# Editing an antibody against ketohydroxyglutarate aldolase

The target is a bacterial ketohydroxyglutarate aldolase, possibly just one domain of it.

Target sequence: MASNKKWIVTTSNKDLDEIKKQLDENGFAVNQVMTEIGCISGTASEEVVNKLRTLPGVTDISPDTDINIGPPDSPVTW

Starting antibody Fv: VH: EVQLQQSGPVLVKPGASVKISCKASGYTDDDPYMHWVRQSNGKSLEWIGRINTENGKPSYKHNFKDKASLTVDKSSSTAYMELHSLTSEDSAVYYCARGPLSYWGQGTTLTVSS VL: QAVVTQESALTTSPGETVTLTCRSSTGISISGGNVNWVQEKPDHLFTGLIAGASRRFPGVPARFSGSLIGDKAALTITGAQTEDEAIYFCALKISPLVVFGGGTKLTVL

Predicted starting complex, target first:
């Protein structure tokens, strides 16, 4: 059984309730809906997330990790 | 020296559209994004979106997707933000910012008044 | 219901060390790759200070340093100067989004 990870779902759709419903139905355990920024946090396996990246209204699904990756001076684009 | 020069202040009536420009000079870092941010009431910052200045592809905060249209003219190193269907709630100072938010324009004051 | 929380105001004195903090009020993690610090001086003069946990942008004085402390990002000014009186925003990247904290007004007396 694949391990669950923490994820942040970024949406382009103002109707977060519909996206939350789709996430719930597809095995994404929703933790928090952040309506002010259009994001939903939660946990799922990577297999589930890869399927969910194709949902209409989902802009991105990114890992929400507590661990610093790389040295402190690593360049990051924004 | 990196400079981001924005177009001047704008006063318009509700329902209008406006296009704000941001001309970049001297920027040599690898981050291709130009960001647009607004500041209301002199304190809170709200990210509107960003545009990849190399390929012209924009990304928007969900609530600005229908409010803002971001474009870039690479030959003139100028980014544009068009704001649509303006209301008094859109009155703010609007900034462009480049790199990982390292360089900022001087701001463009938008007043929407009936 | 701010997603990113900062102290609203802090007061320090010239020569003192002061630390400003930035935390997510949600379950979103702060890491070295997703937090930046920006300074606003009077009259709408914005400048980036630090990318990630610790990378100073060119021209930023060495007295500014960034770190991660527990679940927070921290901006430390070691030996504060009167010109450091400003508003300091942290910015959290949630690709492709950027979310700003409410800003900390630093007074140097």
């Amino acid at each position: 059984m694949a391990s669950n990870k923490k994820w942040i779902v970024t949406t382009s759709n103002k109707d977060l309730d519909e996206i939350k419903k789709q996430l719930d139905e597809n095995g994404f355990a929703v933790n928090q809906v952040m309506t002010e920024i259009g994001c939903i946090s939660g946990t799922a396996s990577e297999e589930v997330v890869n399927k969910l990246r194709t949902l209409p209204g989902v802009t991105d699904i990114s890992p929400d990790t507590d661990i610093n990756i790389g040295p402190p001076d690593s360049p990051v684009t924004w | 020296e990196v400079q981001l020069q924005q177009s001047g202040p704008v006063l318009v009536k509700p329902g209008a559209s406006v296009k704000i420009s941001c001309k970049a000079s001297g920027y040599t870092d690898d981050d291709p994004y130009m960001h647009w941010v607004r500041q209301s009431n002199g304190k809170s910052l709200e990210w509107i979106g960003r545009i990849n200045t190399e390929n012209g592809k924009p990304s928007y905060k969900h609530n600005f997707k229908d409010k803002a249209s971001l474009t870039v003219d690479k030959s003139s190193s100028t980014a544009y933000m068009e704001l649509h269907s303006l209301t008094s709630e859109d009155s703010a100072v609007y900034y462009c910012a480049r790199g990982p938010l390292s360089y900022w324009g001087q701001g463009t004051t938008l007043t929407v008044s009936s | 219901q701010a997603v990113v929380t900062q102290e609203s105001a802090l007061t320090t004195s010239p020569g003192e060390t002061v630390t400003l903090t930035c935390r997510s009020s949600t379950g979103i993690s702060i890491s070295g790759g997703n937090v930046n610090w920006v300074q606003e001086k009077p009259d709408h003069l914005f400048t980036g200070l630090i990318a990630g946990a610790s990378r100073r942008f060119p021209g930023v004085p060495a007295r500014f340093s960034g770190s991660l402390i527990g679940d927070k990002a921290a901006l430390t000014i070691t030996g504060a100067q009167t010109e450091d009186e400003a508003i300091y925003f942290c910015a959290l990247k949630i690709s492709p989004l950027v979310v700003f904290g409410g800003g900390t007004k630093l007074t140097v007396l």

The site spans strand residues such as I8, T10 and M34, a loop around I37, and the tail ending in W78. Target residues have no prefix, while H: and L: mark the binder's heavy and light chains, each numbered sequentially. All structures and binding outcomes here are computed, not measured. Each round edits the parent sequence, the best design so far, and edits are dropped unless stated otherwise.

## The tail and the light-chain loops

Q: H:L101 in CDR-H3 rests against W78, and L:V99 in CDR-L3 against I37. Could you say whether H:L101E/L:V99M is likely to hurt the interaction?

A: Yes, it is predicted to hurt badly. No reliable bound arrangement emerges. A charge beside tryptophan or a longer side chain beside I37 could be responsible, but their effects cannot be separated.

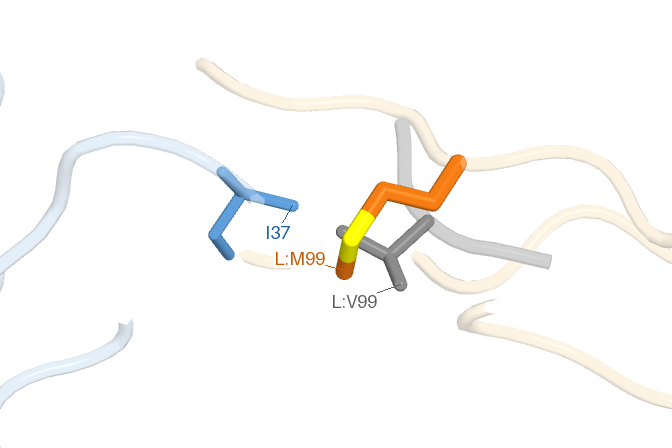
L:V99M is shown beside I37, with the old side chain gray, the new one orange and the target blue. The close-ups each come from a single predicted structure, whose polar contacts are dashed; a bond that most other predictions lack is treated as absent in the text.

Q: L:R55 in CDR-L2 grazes D73. Could L:R55T give the binder a tighter hold?

A: No, the predicted hold stays similar. Threonine makes no lasting target contact, suggesting that arginine's brush with the acidic residue contributes little.

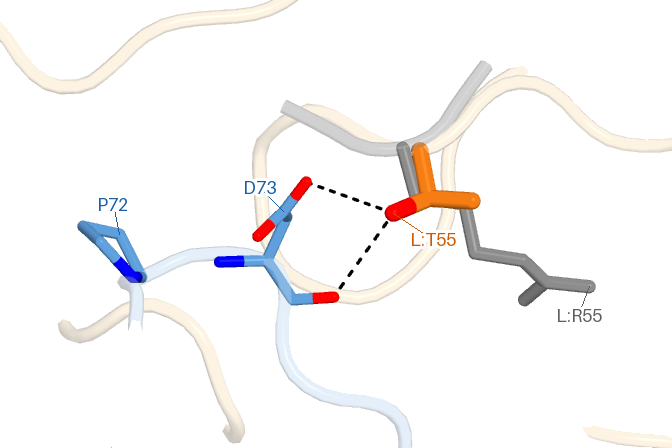
L:R55T is shown near P72 and D73.

Q: L:S95 in CDR-L3 hydrogen-bonds to T10 through its backbone. Would L:S95G likely compromise the hold?

A: Unlikely; the hold is predicted to tighten, and the edit joins the parent sequence. Glycine only brushes I8 and S62. The T10 bond goes, as do those from L:S29 to D64, but L:G33 gains a backbone bond to W78 and L:I94 meets I37. H:H62 trades a bond to T35's backbone for one to I37's. A small, flexible residue may let the surrounding loops settle better.

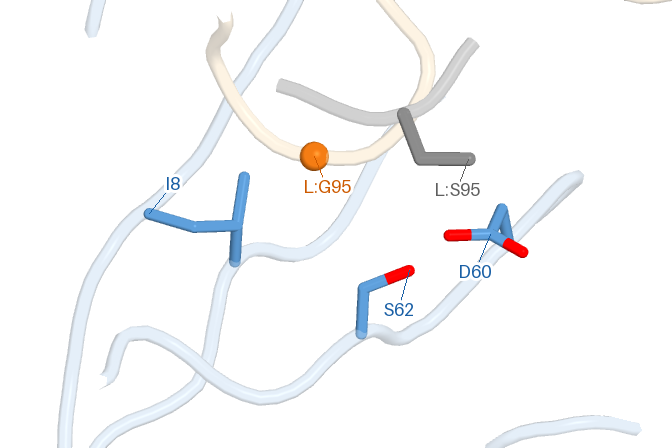
L:S95G is shown with I8, D60 and S62.

Q: H:D31 in CDR-H1 touches T77 and bonds to W78's backbone, while L:A91 in CDR-L3 lies against W78. Does H:D31N/L:A91D reduce affinity?

A: Yes, predicted affinity decreases. Both new residues barely reach the tail, and H:H35, H:R50 and H:P100 lose their packing against W78, with H:P100 shifting to V76. Aspartate may be unwelcome beside the tryptophan ring, though neither edit is tested alone.

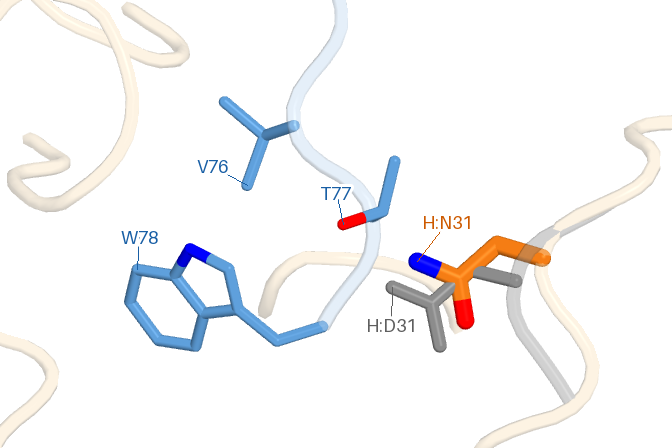
H:D31N is shown with V76, T77 and W78.

Q: L:G33 in CDR-L1 bonds to W78 through its backbone. True or false: L:G33T makes a weaker binder.

A: False; predicted binding barely shifts. Threonine keeps the bond and adds contact with V76, which apparently brings little net benefit.

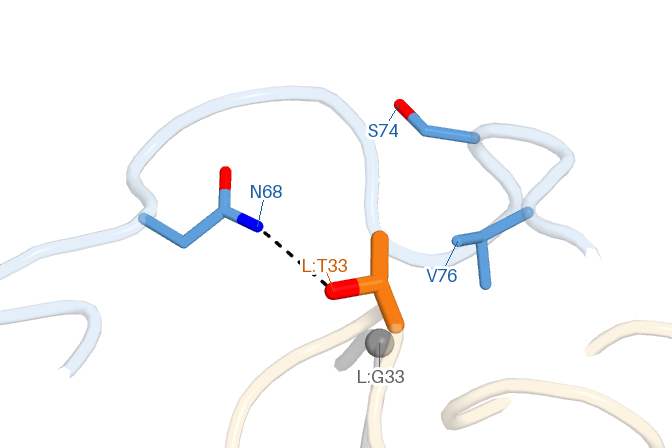
L:G33T is shown among N68, S74 and V76.

## The strand face and the rim near D73

Q: L:G27 in CDR-L1 makes a backbone hydrogen bond to Q32. Is L:G27N predicted to strengthen or weaken binding?

A: It is predicted to strengthen binding and is carried forward. Asparagine retains that bond, packs against Q32 and hydrogen-bonds to the target's N31. Its amide can both donate and accept hydrogen bonds, which probably suits this polar patch.

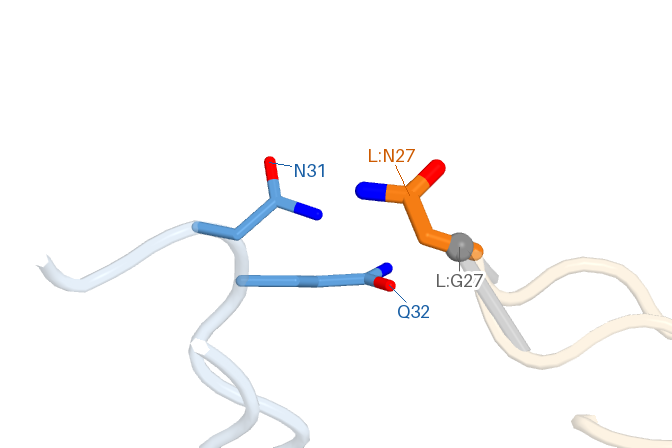
L:G27N is shown beside the target's N31 and Q32.

Q: L:P96 in CDR-L3 sits against T10 and D60. Can you tell whether L:P96F is likely to hurt the interaction?

A: Yes, the modelled interaction suffers. Phenylalanine touches the same residues, so the contacts do not explain the loss. Proline's rigidity may help shape the loop.

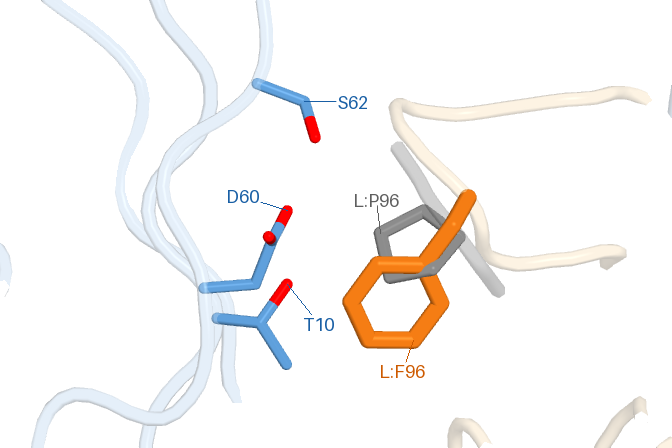
L:P96F is shown with T10, D60 and S62.

Q: L:S54 in CDR-L2 hydrogen-bonds to D73 through both backbone and side chain. Could L:S54H tighten the hold?

A: No, the computed hold stays similar. Histidine loses both bonds and merely skims P72, so those bonds may be worth little.

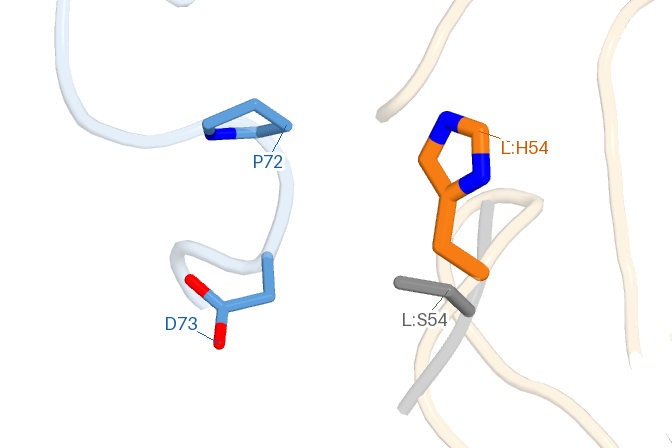
L:S54H is shown near P72 and D73.

Q: L:L97 in CDR-L3 nestles against T10 and C39. Would L:L97H likely compromise the hold?

A: Yes, a weaker hold is expected. Histidine hydrogen-bonds to T10 and still touches C39. Contacts with E36 and M34 appear elsewhere, but L:P96 leaves D60. Leucine's nonpolar packing seems more useful here than an added polar bond.

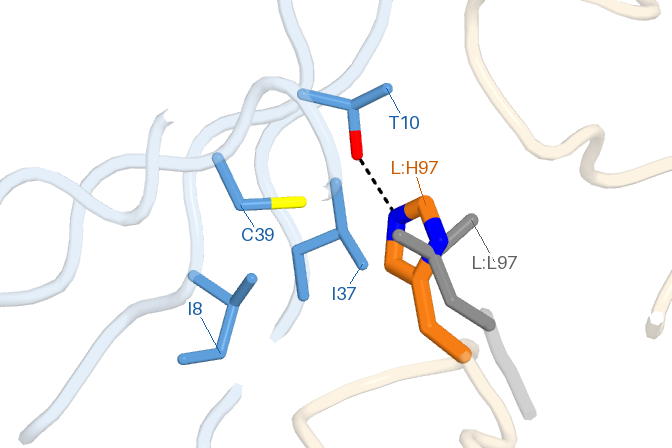
L:L97H is shown among I8, T10, I37 and C39.

Q: The parent sequence still has L:S54 bonded to D73. Does L:S54T reduce affinity?

A: No, predicted affinity seems steady. Threonine keeps a hydroxyl yet finds no stable partner on the target. Water may readily replace the bonds at this rim.

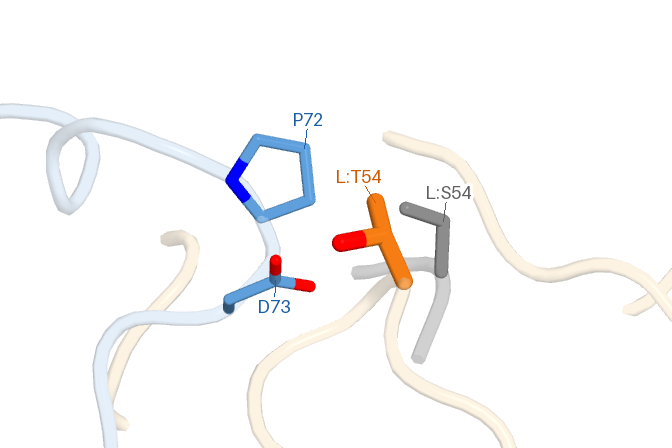
L:S54T is shown with P72 and D73.

Q: L:S54A removes the hydroxyl that bonds to D73. True or false: this makes a weaker binder.

A: False; computed binding hardly moves. Alanine has no persistent target contact, again suggesting that the D73 bonds are dispensable.

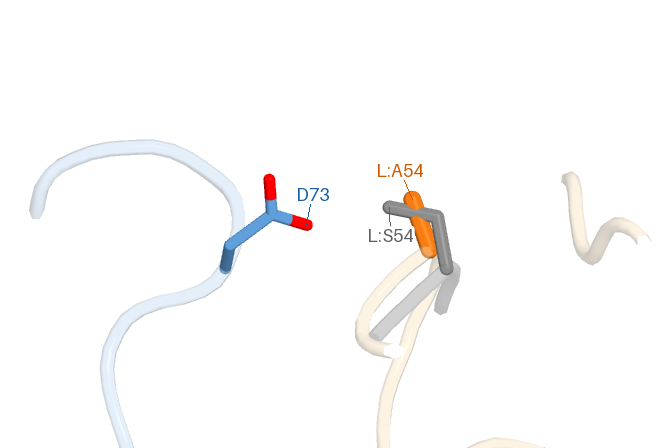
L:S54A is shown near D73.

Q: L:G95 lightly touches I8 and S62. Is L:G95M predicted to strengthen or weaken binding?

A: It is predicted to weaken binding greatly. Methionine packs against S62 and restores the backbone bond to T10, while L:K93 bonds to T77's backbone. However, the L:G33 bond to W78 disappears, along with the packing of L:I94 against I37 and L:N27 against Q32. Both serine and methionine trail glycine, suggesting that a side chain here disturbs the wider fit.

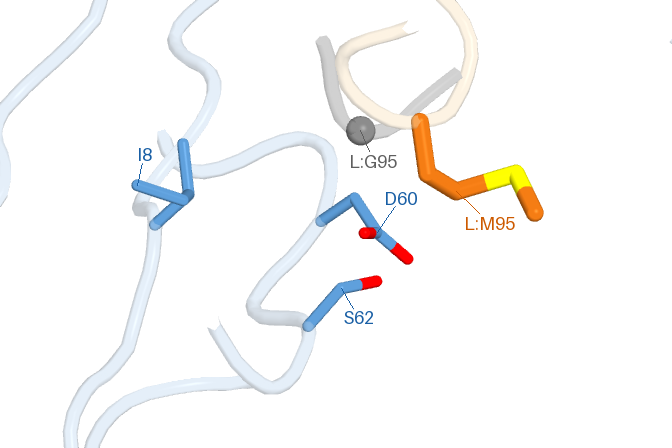
L:G95M is shown with I8, D60 and S62.

## Around CDR-L1 and CDR-H1

Q: L:S31 in CDR-L1 just reaches D66, and L:S54 bonds to D73. Could you say whether L:S31N/L:S54T is likely to hurt the interaction?

A: No, it is predicted to help, and both edits enter the parent sequence. L:N31 packs against I67, L:T54 has no steady contact, and H:P32 now meets T77. Since L:S54T alone changes little, the gain probably comes from asparagine's longer reach.

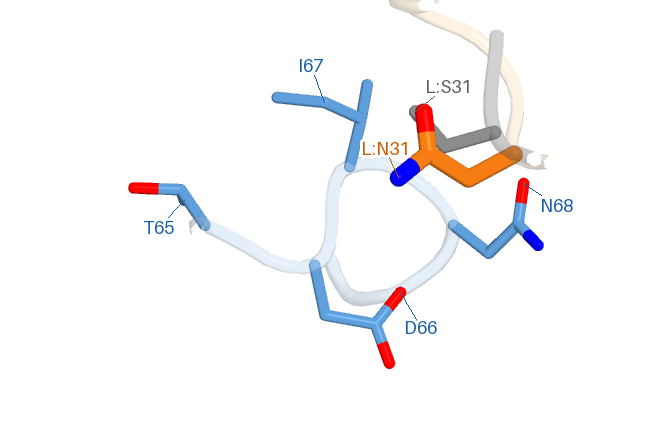
L:S31N is shown beside T65, D66, I67 and N68.

Q: L:N31 now leans on I67. Could L:N31M give a tighter hold?

A: No, the predicted hold is looser. Methionine only grazes I67 and N68, although H:H62 gains contacts with S12 and I37. Length alone seems insufficient, and a compact amide may fit this largely polar loop better.

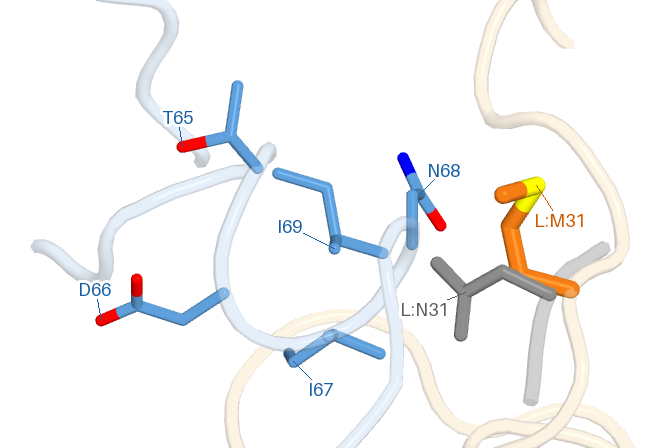
L:N31M is shown along the stretch from T65 to I69.

Q: L:T26 in CDR-L1 rests on M34. Would L:T26E likely compromise the hold?

A: Yes, the modelled hold weakens. Glutamate bonds to Q32 but leaves M34. L:N27 loses its bond to the target's N31, L:I28 comes off I8, and L:P96 comes off T10. One new bond apparently cannot repay that disruption along the strands.

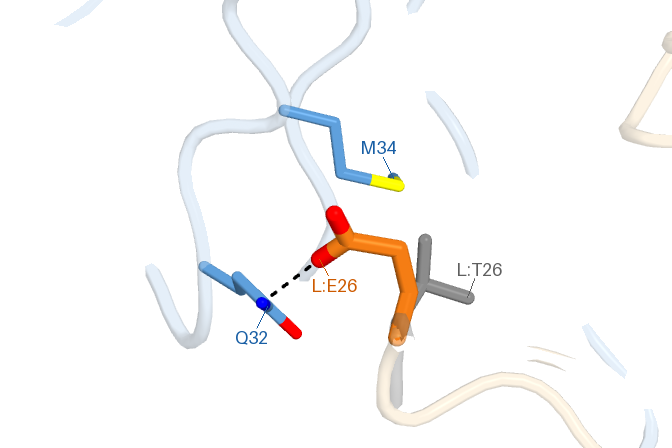
L:T26E is shown with Q32 and M34.

Q: L:N34 in CDR-L1 makes only glancing contact with W78. Does L:N34F reduce affinity?

A: Yes, computed affinity falls. Phenylalanine reaches V76 and L:V3 meets I37, but H:P32 leaves T77, and L:N27 loses its bond to the target's N31 and its packing against Q32. The bulky ring may shift the binder away from more useful contacts.

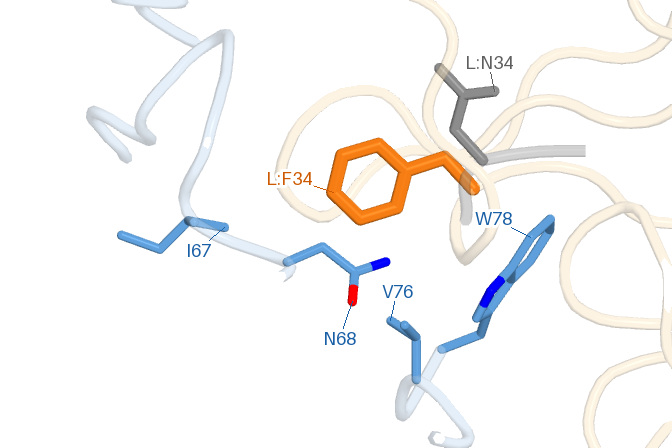
L:N34F is shown among I67, N68, V76 and W78.

Q: H:Y33 in CDR-H1 lies against T77 and W78. True or false: H:Y33F makes a weaker binder.

A: False; predicted binding stays about the same. Phenylalanine preserves both contacts, suggesting that the ring matters more than the hydroxyl.

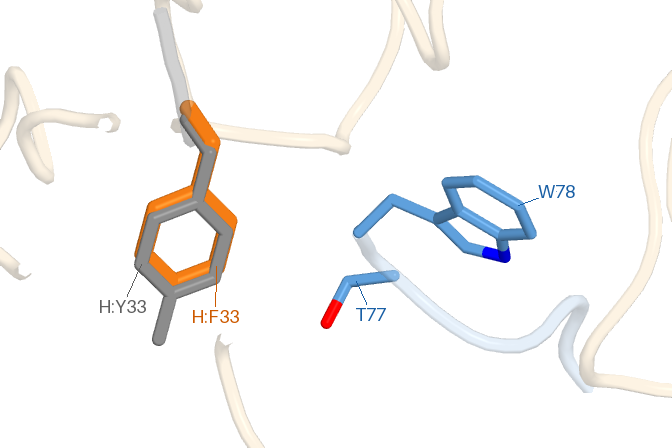
H:Y33F is shown beside T77 and W78.

## The whole interface

The best design carries L:G27N/L:S31N/L:S54T/L:S95G. It is predicted to bind far better than the starting design, with moderate confidence in the modelled interface.

Final sequence: VH: EVQLQQSGPVLVKPGASVKISCKASGYTDDDPYMHWVRQSNGKSLEWIGRINTENGKPSYKHNFKDKASLTVDKSSSTAYMELHSLTSEDSAVYYCARGPLSYWGQGTTLTVSS VL: QAVVTQESALTTSPGETVTLTCRSSTNISINGGNVNWVQEKPDHLFTGLIAGATRRFPGVPARFSGSLIGDKAALTITGAQTEDEAIYFCALKIGPLVVFGGGTKLTVL

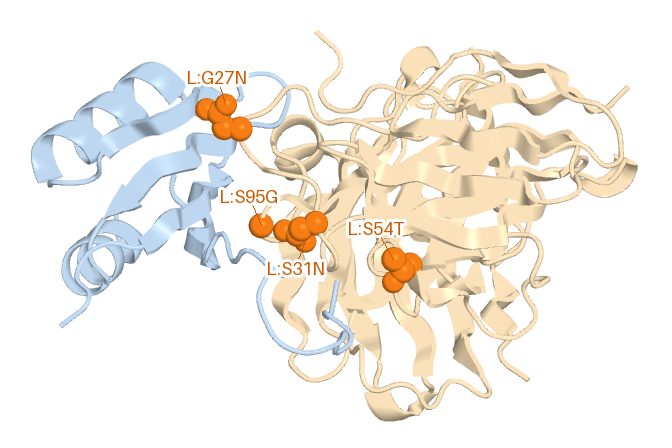
The final complex is shown with the target pale blue, the binder pale orange and the changed side chains as orange spheres.

The predictions favor keeping W78 enclosed by both chains: an aromatic ring at H:33, nonpolar H:P100, H:L101, L:A91 and L:V98, and hydrogen bonds from H:H35 and H:R50. Across the strands and I37, they favor threonine at L:26, proline at L:96 and the aliphatic side chains of L:I28, L:I94, L:L97 and L:V99. Glycine suits L:95, while asparagine suits L:27 and L:31.

The replacements tried at L:33, L:54 and L:55 make little predicted difference. The predictions argue against bulky replacements at L:31, L:34, L:95 and L:96, and against trading packing for a hydrogen bond at L:26 or L:97. New acidic side chains beside W78 also look risky, although that evidence comes only from paired edits.